# Side-chain replacements in a minibinder against EutL

The starting design was a 64-residue helical minibinder set against a loop-rich surface of EutL, a bacterial microcompartment shell protein. All structures and binding changes described here were computed, not measured.

Target sequence: MPALDLIRPSVTAMRVIASVNDGFARELKLPPHIRSLGLITADSDDVTYIAADEATKQAMVEVVYGRSLYAGAAHGPSPTAGEVLIMLGGPNPAEVRAGLDAMVASIENGAAFQWANDAENTAFLAHVVSRTGSYLSSTAGIALGDPMAYLVAPPLEATFGIDAAMKSADVQLVTYVPPPSETNYSAAFLTGSQAACKAACNAFTDAVLDIARNPVQRA

Starting design: MLSREELLEIYRTILLRLKARYGNDAAKAEEYLREAYDPDFYEQLRELTSNDPEGKEIFEEIFR

In silico complex, binder last:
């Protein structure tokens, strides 16, 4: 039964700019405490955003740019094109390298999308960020270190699953990305205790699996 | 050229992260500030913390 099999993304390109050219730093509007950049792209945007948040906990880096790429890697201009570009900013190359190493470890070994069915055509994410770093906490408007349930699924599955998750545990919806979206996924961030976030993720997963088993529920 | 308010916000953010890394070890946090950042930026922070009441208080707030 391949349902719940992990979908491991890959880093598709990565570079360090040890000292950003002053003119380019001005164009990028980098504040003066950021002199080095770590550039990374991968073939899953949400997993990479989680990885970037891990980097902010492991090194003195900030996410100075993070955007999902329109049309995604399949329609990119090169074989190194990914689903996302992250620019980590830090004070020196050593901190930026440490941040990039943390991102690679997280992408390869951490959070991952899972298949909801044996046909491998419905993917979802239900991941507990046990302690948010500065990136996800700022994005969600929650305190540094607060736990987060990071939920992503196709629009109907996400809508149903978010309701189920919020009913199952003492969690608060702090971010909602409703349909439509460029990728045909919807997302939510929930916060609460780590245990509540885990329960919410489990309920979300069960809801997505339920839809995969019985997509058109008539009774 | 950063405004005073922008510089104070950056300083606070850096100190919170150093607190997370070094705990209550204020000496290690100060050593990091001096050594890891561009010297011109470090001097801006030193001017701020020497001459601005809010700048002086931020370090004590976070490392107390």
């Amino acid at each position: 039964m391949p349902a719940l099999d992990l979908i491991r993304p890959s880093v598709t390109a990565m570079r360090v700019i040890a000292s950003v050219n002053d003119g380019f730093a001005r164009e990028l509007k980098l504040p003066p405490h950021i002199r080095s950049l770590g550039l990374i792209t991968a073939d899953s945007d949400d997993v990479t955003y989680i990885a970037a948040d891990e980097a902010t906990k492991q090194a003195m880096v900030e996410v100075v740019y993070g955007r999902s790429l329109y049309a995604g890697a399949a329609h990119g201009p090169s074989p190194t094109a990914g689903e996302v570009l992250i620019m980590l900013g830090g004070p020196n190359p050593a901190e930026v390298r440490a941040g990039l190493d943390a991102m690679v470890a997280s992408i390869e070994n951490g959070a991952a999308f899972q298949w909801a069915n044996d046909a491998e055509n419905t993917a979802f994410l239900a991941h507990v960020v046990s302690r948010t770093g500065s990136y996800l906490s700022s994005t969600a408007g929650i305190a540094l270190g607060d736990p987060m349930a990071y939920l992503v699924a196709p629009p109907l599955e996400a809508t149903f699953g978010i309701d189920a998750a919020m009913k199952s545990a003492d969690v608060q919806l702090v971010t909602y990305v409703p349909p439509p979206s460029e990728t045909n996924y919807s997302a939510a961030f929930l916060t609460g205790s780590q245990a509540a976030c885990k329960a919410a993720c489990n309920a979300f997963t069960d809801a997505v699996l339920d839809i995969a088993r019985n997509p058109v529920q008539r009774a | 050229m950063l405004s005073r308010e922008e510089l104070l916000e950056i300083y606070r953010t850096i100190l919170l992260r150093l607190k997370a890394r070094y705990g209550n070890d204020a000496a290690k946090a100060e050593e990091y500030l001096r050594e890891a950042y561009d010297p011109d930026f470090y001097e801006q922070l030193r001017e701020l913390t020497s001459n601005d009441p809010e700048g002086k208080e931020i370090f004590e707030e976070i490392f107390r």

The binder's Leu2, Ile10, Ile14, Tyr37 and Phe41 gathered around the target's Pro32 and His33, while its Arg17 and Leu18 lay against target Met60. Binder Arg21 and Tyr32 engaged target Glu95, and the backbone of binder Ala36 hydrogen-bonded to target Asn92. Each candidate was made from the incumbent, the best design so far. Below, residues belong to the binder unless assigned to the target.

## Arg17Ala

Arg17, in helix 1, touched target Met60 and hydrogen-bonded to target Ser134 and the target's Val61 backbone. Predicted affinity for the Arg17Ala candidate stayed about the same, and the incumbent was retained. Alanine lay against target Gln58, Ala59 and Met60 in a shifted pose. New contacts with target Leu144 and Ser134 may have offset the lost hydrogen bonds and reduced packing on target Pro32 and His33.

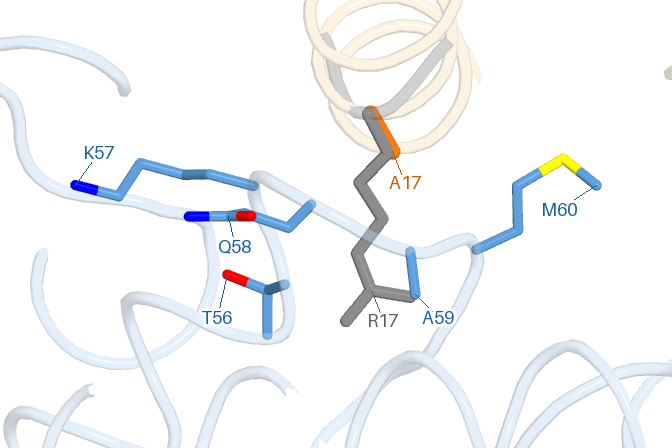
Arg17Ala near target Thr56 through Met60, with the old binder laid onto the new pose (old side chain gray, new orange, target blue). Here and below, any dashes link polar atoms that lie close in one sampled model; the text goes by what most predictions agree on, which may be fewer bonds.

## Leu18Ala

Leu18, also in helix 1, rested on target Met60. Leu18Ala left a much weaker predicted binder, with no reliable pose. Removing most of this hydrophobic side chain may have undermined packing at the interface or within the binder.

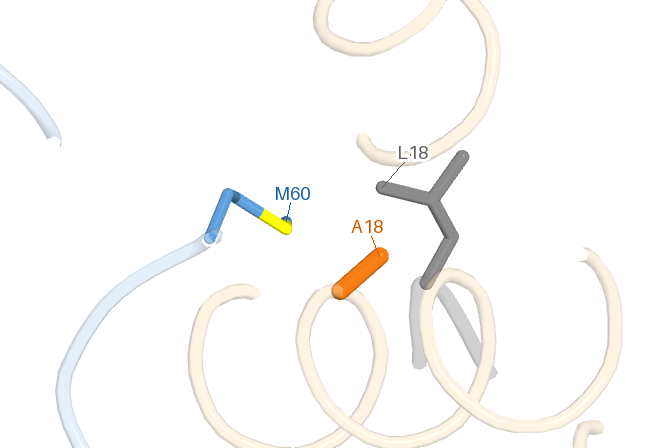
Leu18Ala beside target Met60.

## Arg21Tyr and Ala36Leu

Arg21 in helix 1 formed a salt bridge with target Glu95, and Ala36 in helix 2 bonded to target Asn92. Grafting both replacements onto the incumbent loosened its modelled grip. No dependable pose emerged; lost charge pairing and added bulk were both plausible causes.

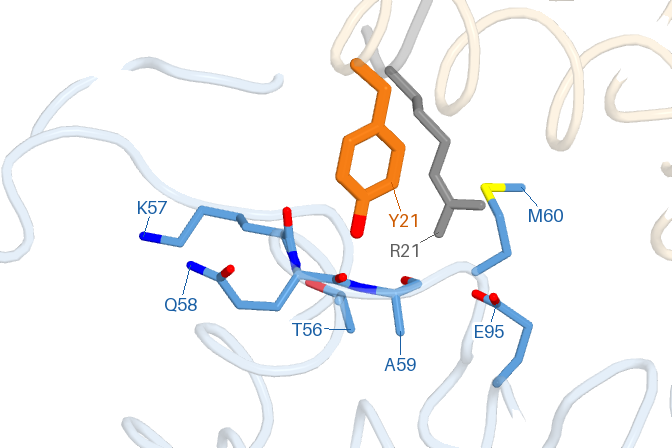
Arg21Tyr with target Thr56 through Met60 and Glu95.

## Arg17Asn and Arg21Tyr

These arginines had contacted the target's Met60, Val61, Ser134 and Glu95. Put simply, the pair was predicted to make the binder stick far less tightly. Its placement was uncertain, but neither new residue could supply arginine's positive charge.

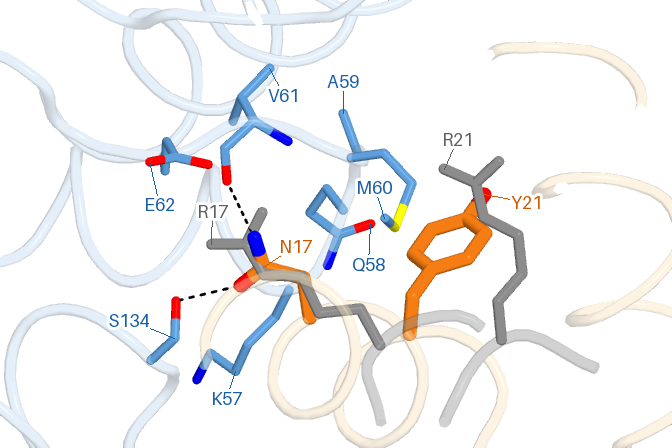
Arg17Asn and Arg21Tyr with target Lys57 through Glu62 and Ser134.

## Leu2Tyr and Ala36Gly

Leu2, in the N-terminal loop, touched target Pro32, and Ala36 bonded to target Asn92. The change greatly helped predicted binding, and this candidate became the incumbent. Tyr2 covered target Pro31 and Pro32 and hydrogen-bonded to the target's Leu30 backbone. Gly36 kept the bond to target Asn92, and Tyr32 gained one while leaving target Met60. Aromatic rings pack well on proline, and glycine may have allowed a closer approach, but neither replacement was tested alone.

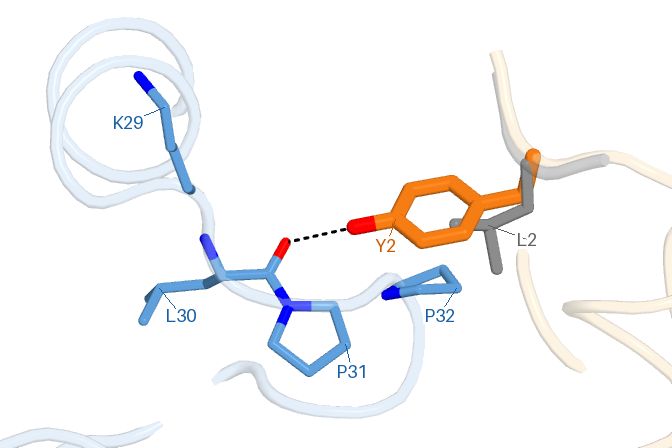
Leu2Tyr beside target Lys29 through Pro32.

## Tyr2Phe and Ile10Tyr

Tyr2 contacted target Leu30 through Pro32, while Ile10 in helix 1 met target Pro32 and His33. The replacements made computed binding much weaker, and no pose could be trusted. Phenylalanine lacks tyrosine's hydrogen-bonding hydroxyl, and a large ring at position 10 may have crowded the target loop.

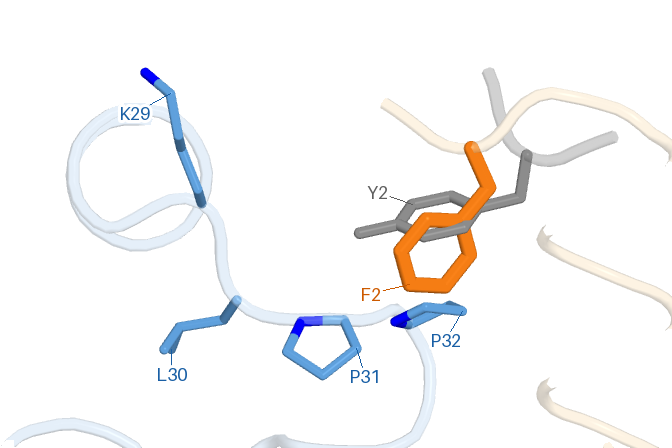
Tyr2Phe, laid onto the earlier design's pose, beside target Lys29 through Pro32.

## Arg21Glu and Gly36Asn

Arg21 paired with target Glu95, and Gly36 bonded to target Asn92. Predicted affinity for this candidate fell sharply. Asn36 hydrogen-bonded to target Asn92, but Tyr32 no longer did, and Glu21 found no stable partner. Repulsion from target Glu95 probably contributed, although the replacements were not separated.

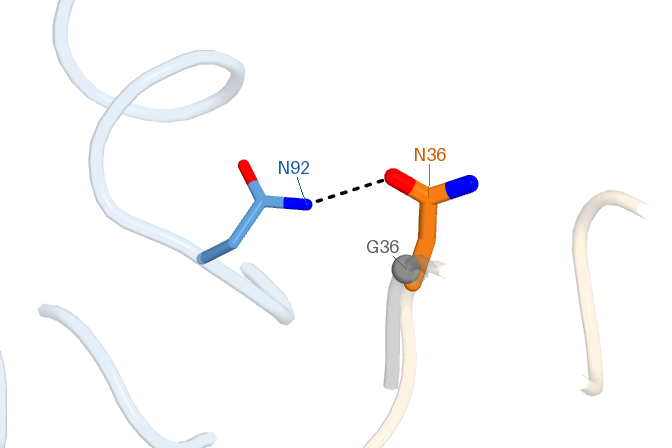
Gly36Asn beside target Asn92.

## Arg17Lys and Gly36Ala

In the incumbent, Arg17 hydrogen-bonded to the target backbone at Thr56, Ala59 and Val61, and Gly36 bonded to target Asn92. The replacements left a weaker predicted binder. Lysine, which has fewer hydrogen-bond donors, missed target Ala59. Ala36 only grazed target Pro91 and Asn92, Tyr32 lost its bond to the latter, and Asp38 left target Arg35. Either replacement could have been responsible.

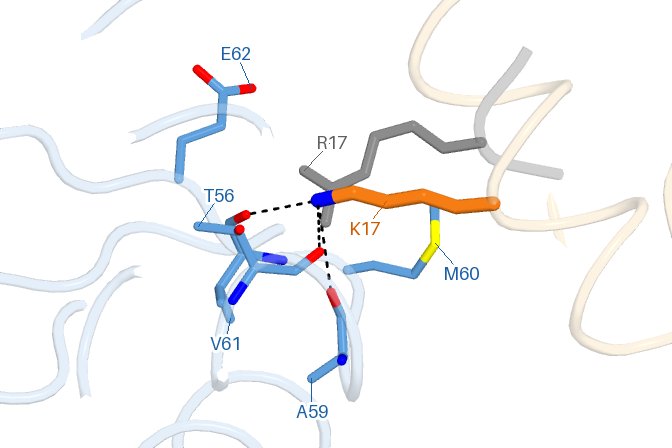
Arg17Lys with target Thr56 and Ala59 through Glu62.

## Ile10Ser and Ala20Glu

Ile10 lay against target Pro32 and His33, whereas Ala20, further along helix 1, had no lasting target contact. Adding both replacements improved the modelled grip, giving a new incumbent. Ser10 hydrogen-bonded to target His33, and Glu20 brushed target Leu144. Glu6, Thr13 and Arg21 gained contacts with target Pro32, His33 and Met60, respectively, while Tyr2 released target Leu30 and Pro31. The small polar serine may have let helix 1 settle closer.

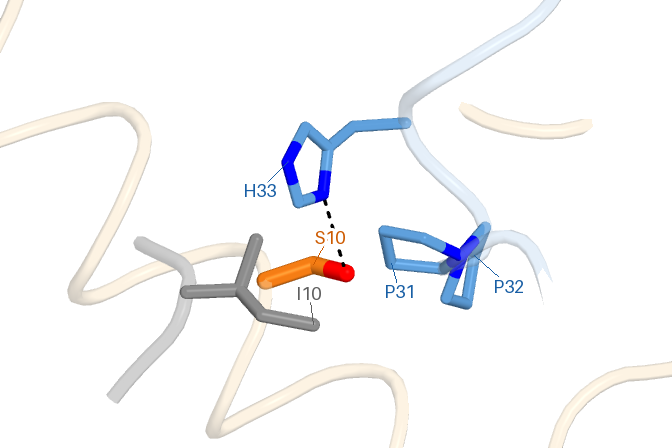
Ile10Ser beside target Pro31, Pro32 and His33.

## Arg17Lys and Gln44Met

Arg17 held the target backbone around Met60, while Gln44 in helix 3 had no consistent target partner. This candidate was predicted to stick much less tightly, and its pose was unresolved. Lysine had now appeared in two weaker candidates, suggesting, without proving, that it substituted poorly for arginine.

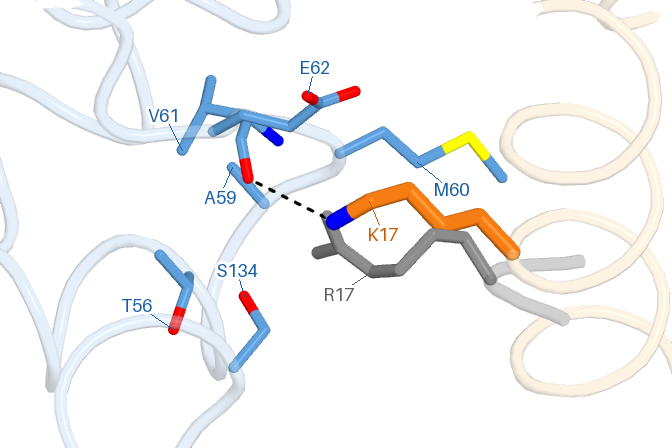
Arg17Lys with target Thr56, Ala59 through Glu62 and Ser134.

## Leu18Met and Phe41Val

Leu18 touched target Met60, and Phe41 in helix 3 covered target Pro32 and His33. The change badly hurt predicted binding, leaving no credible pose. Valine may have been too short to replace the ring, or flexible methionine may have packed less well than leucine.

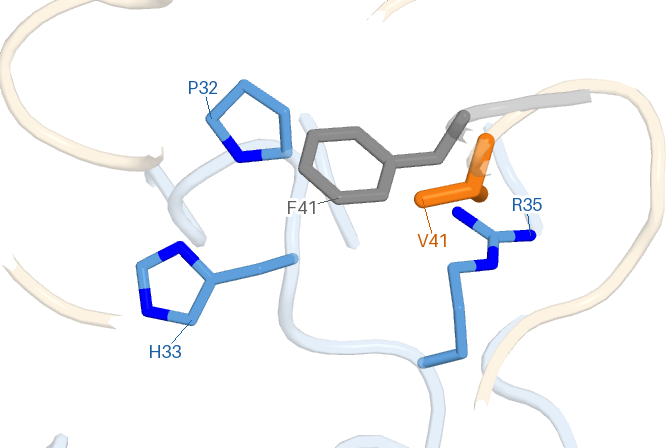
Phe41Val, laid onto the earlier design's pose, near target Pro32, His33 and Arg35.

## Ile14Val

Ile14 in helix 1 rested against target His33. Ile14Val made computed binding stronger and was carried forward. Valine kept that contact, Ser10 reached target Pro32, and Glu20 formed a salt bridge with target Arg131. Trimming one carbon apparently let the helix seat better along its length.

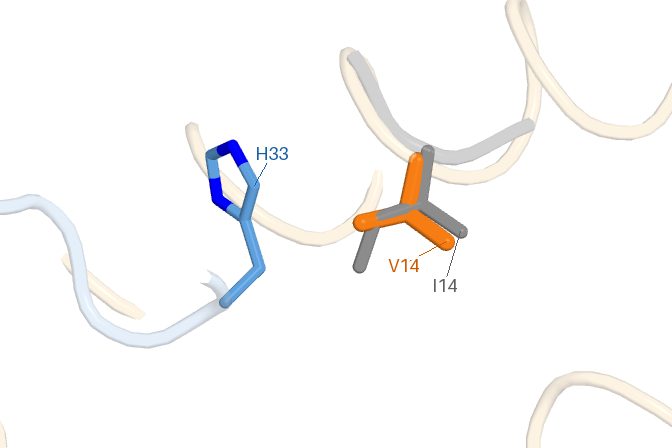
Ile14Val beside target His33.

## Ser10Ile

Ser10 touched target Pro32 and hydrogen-bonded to target His33. Predicted affinity for the Ser10Ile candidate dropped steeply. Isoleucine touched both residues without the hydrogen bond, and Glu6 and Thr13 lost their contacts. Tyr2 regained target Leu30 and Pro31, which did not compensate. This single reversion isolated serine's value, probably a combination of small size and a hydroxyl.

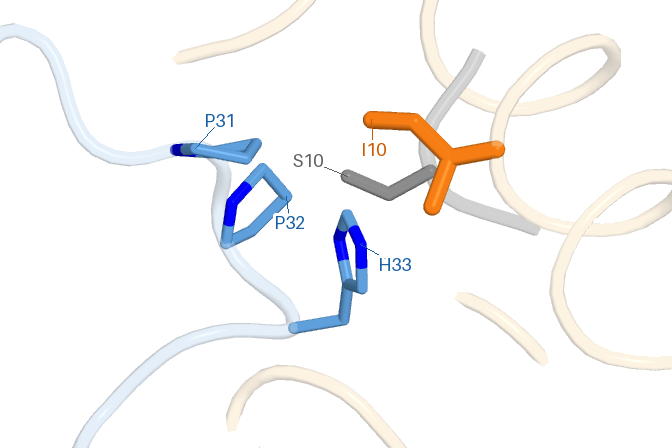
Ser10Ile beside target Pro31, Pro32 and His33.

## Val14His and Tyr32Arg

Val14 met target His33, and Tyr32 in helix 2 hydrogen-bonded to target Asn92 and Glu95. The replacements left a far weaker predicted binder that could not be placed reliably. Histidine may have been too bulky where valine had outperformed isoleucine, and arginine may not have reproduced tyrosine's bonding geometry.

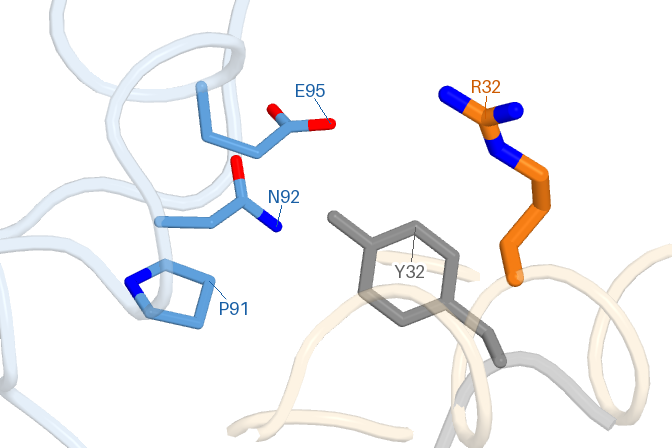
Tyr32Arg near target Pro91, Asn92 and Glu95.

## Glu6Gln and Tyr37Gly

Glu6 in helix 1 touched target Pro32, and the loop residue Tyr37 spanned target His33 and Pro91. Grafting in both replacements greatly loosened the modelled grip. Gln6 kept its contact, but Gly37 only skimmed target Pro91 and Asn92, and the salt bridge to target Arg131 disappeared. Loss of the aromatic ring seemed the likelier cause.

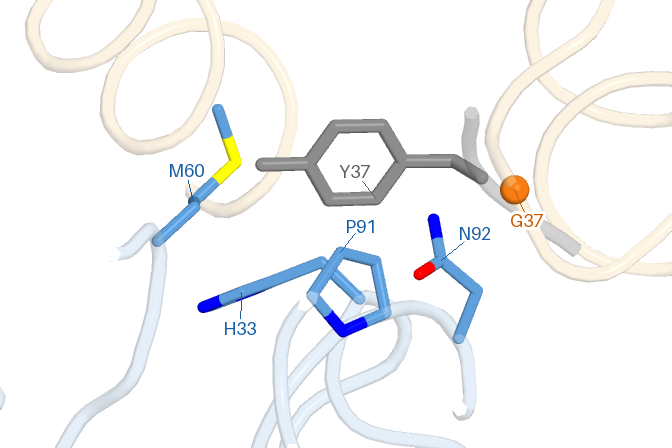
Tyr37Gly with target His33, Met60, Pro91 and Asn92.

## Leu18Val

Leu18 made only marginal contact with target Met60 in this incumbent. Leu18Val was predicted to make the binder stick far less tightly. Valine's contact was equally marginal, so it did not explain the result. Elsewhere, Glu20 lost target Arg131 and Tyr32 lost target Asn92, suggesting that leucine helped position the binder's helices.

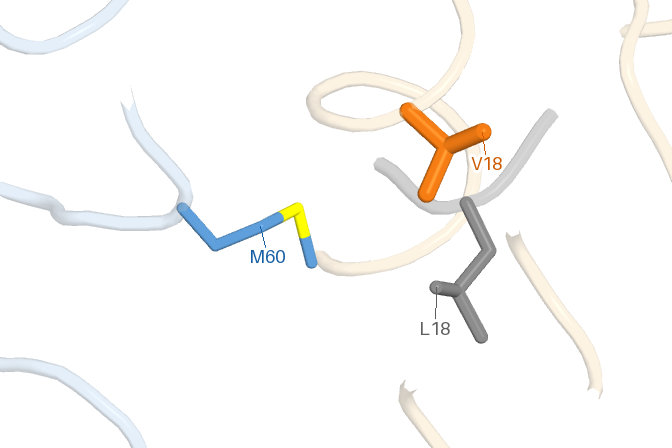
Leu18Val beside target Met60.

## Ser10Ile and Glu20Ala

Ser10 bonded to target His33, and Glu20 paired with target Arg131. The change severely hurt predicted binding. Contacts shifted as they had with Ser10Ile alone, and Ala20 had no stable partner. Because Ser10Ile was already very costly, the salt bridge's own contribution remained unclear.

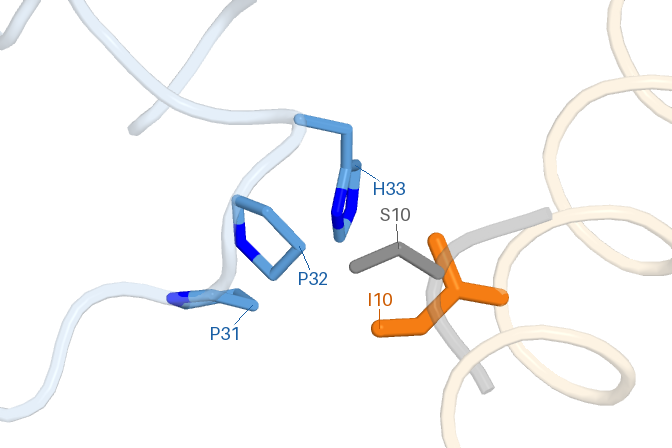
Ser10Ile with target Pro31, Pro32 and His33.

## The resulting design

The best design carried Leu2Tyr, Ile10Ser, Ile14Val, Ala20Glu and Ala36Gly. Its interface was modelled with confidence, and its predicted binding far exceeded that of the starting design.

Final design: MYSREELLESYRTVLLRLKERYGNDAAKAEEYLREGYDPDFYEQLRELTSNDPEGKEIFEEIFR

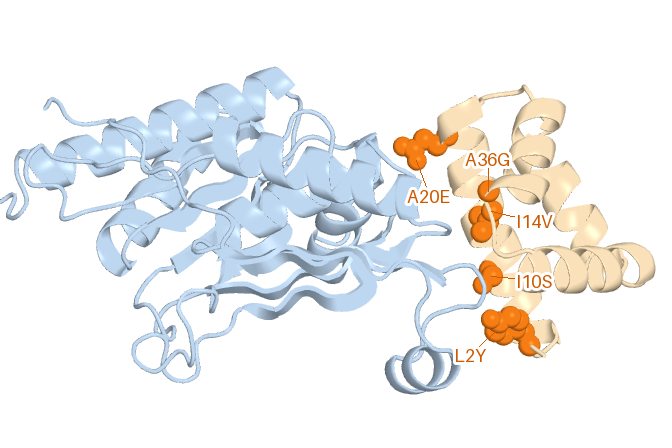
The final complex, with the target pale blue, the binder pale orange and side chains that differ from the start as orange spheres.

## What the predictions favored

Around the target's Pro32 and His33, the predictions favored small helix residues, a polar Ser10 and a compact hydrophobic Val14, flanked by aromatic Tyr2, Tyr37 and Phe41. Arg17 suited the target backbone around Met60, although alanine did about as well in the starting design by adopting another pose. At the target's Asn92 and Glu95, the favored arrangement combined a positive Arg21, a hydrogen-bonding Tyr32 and a minimal Gly36. An acidic Glu20 complemented target Arg131.

The clearest things to avoid were isoleucine in place of Ser10 and any shortening of Leu18, despite its slight target contact. Paired replacements also argued, less conclusively, against rings at positions 10 and 14, lysine at 17, loss of positive charge at 21, added bulk at 36, and removal of the aromatic rings at 32, 37 and 41.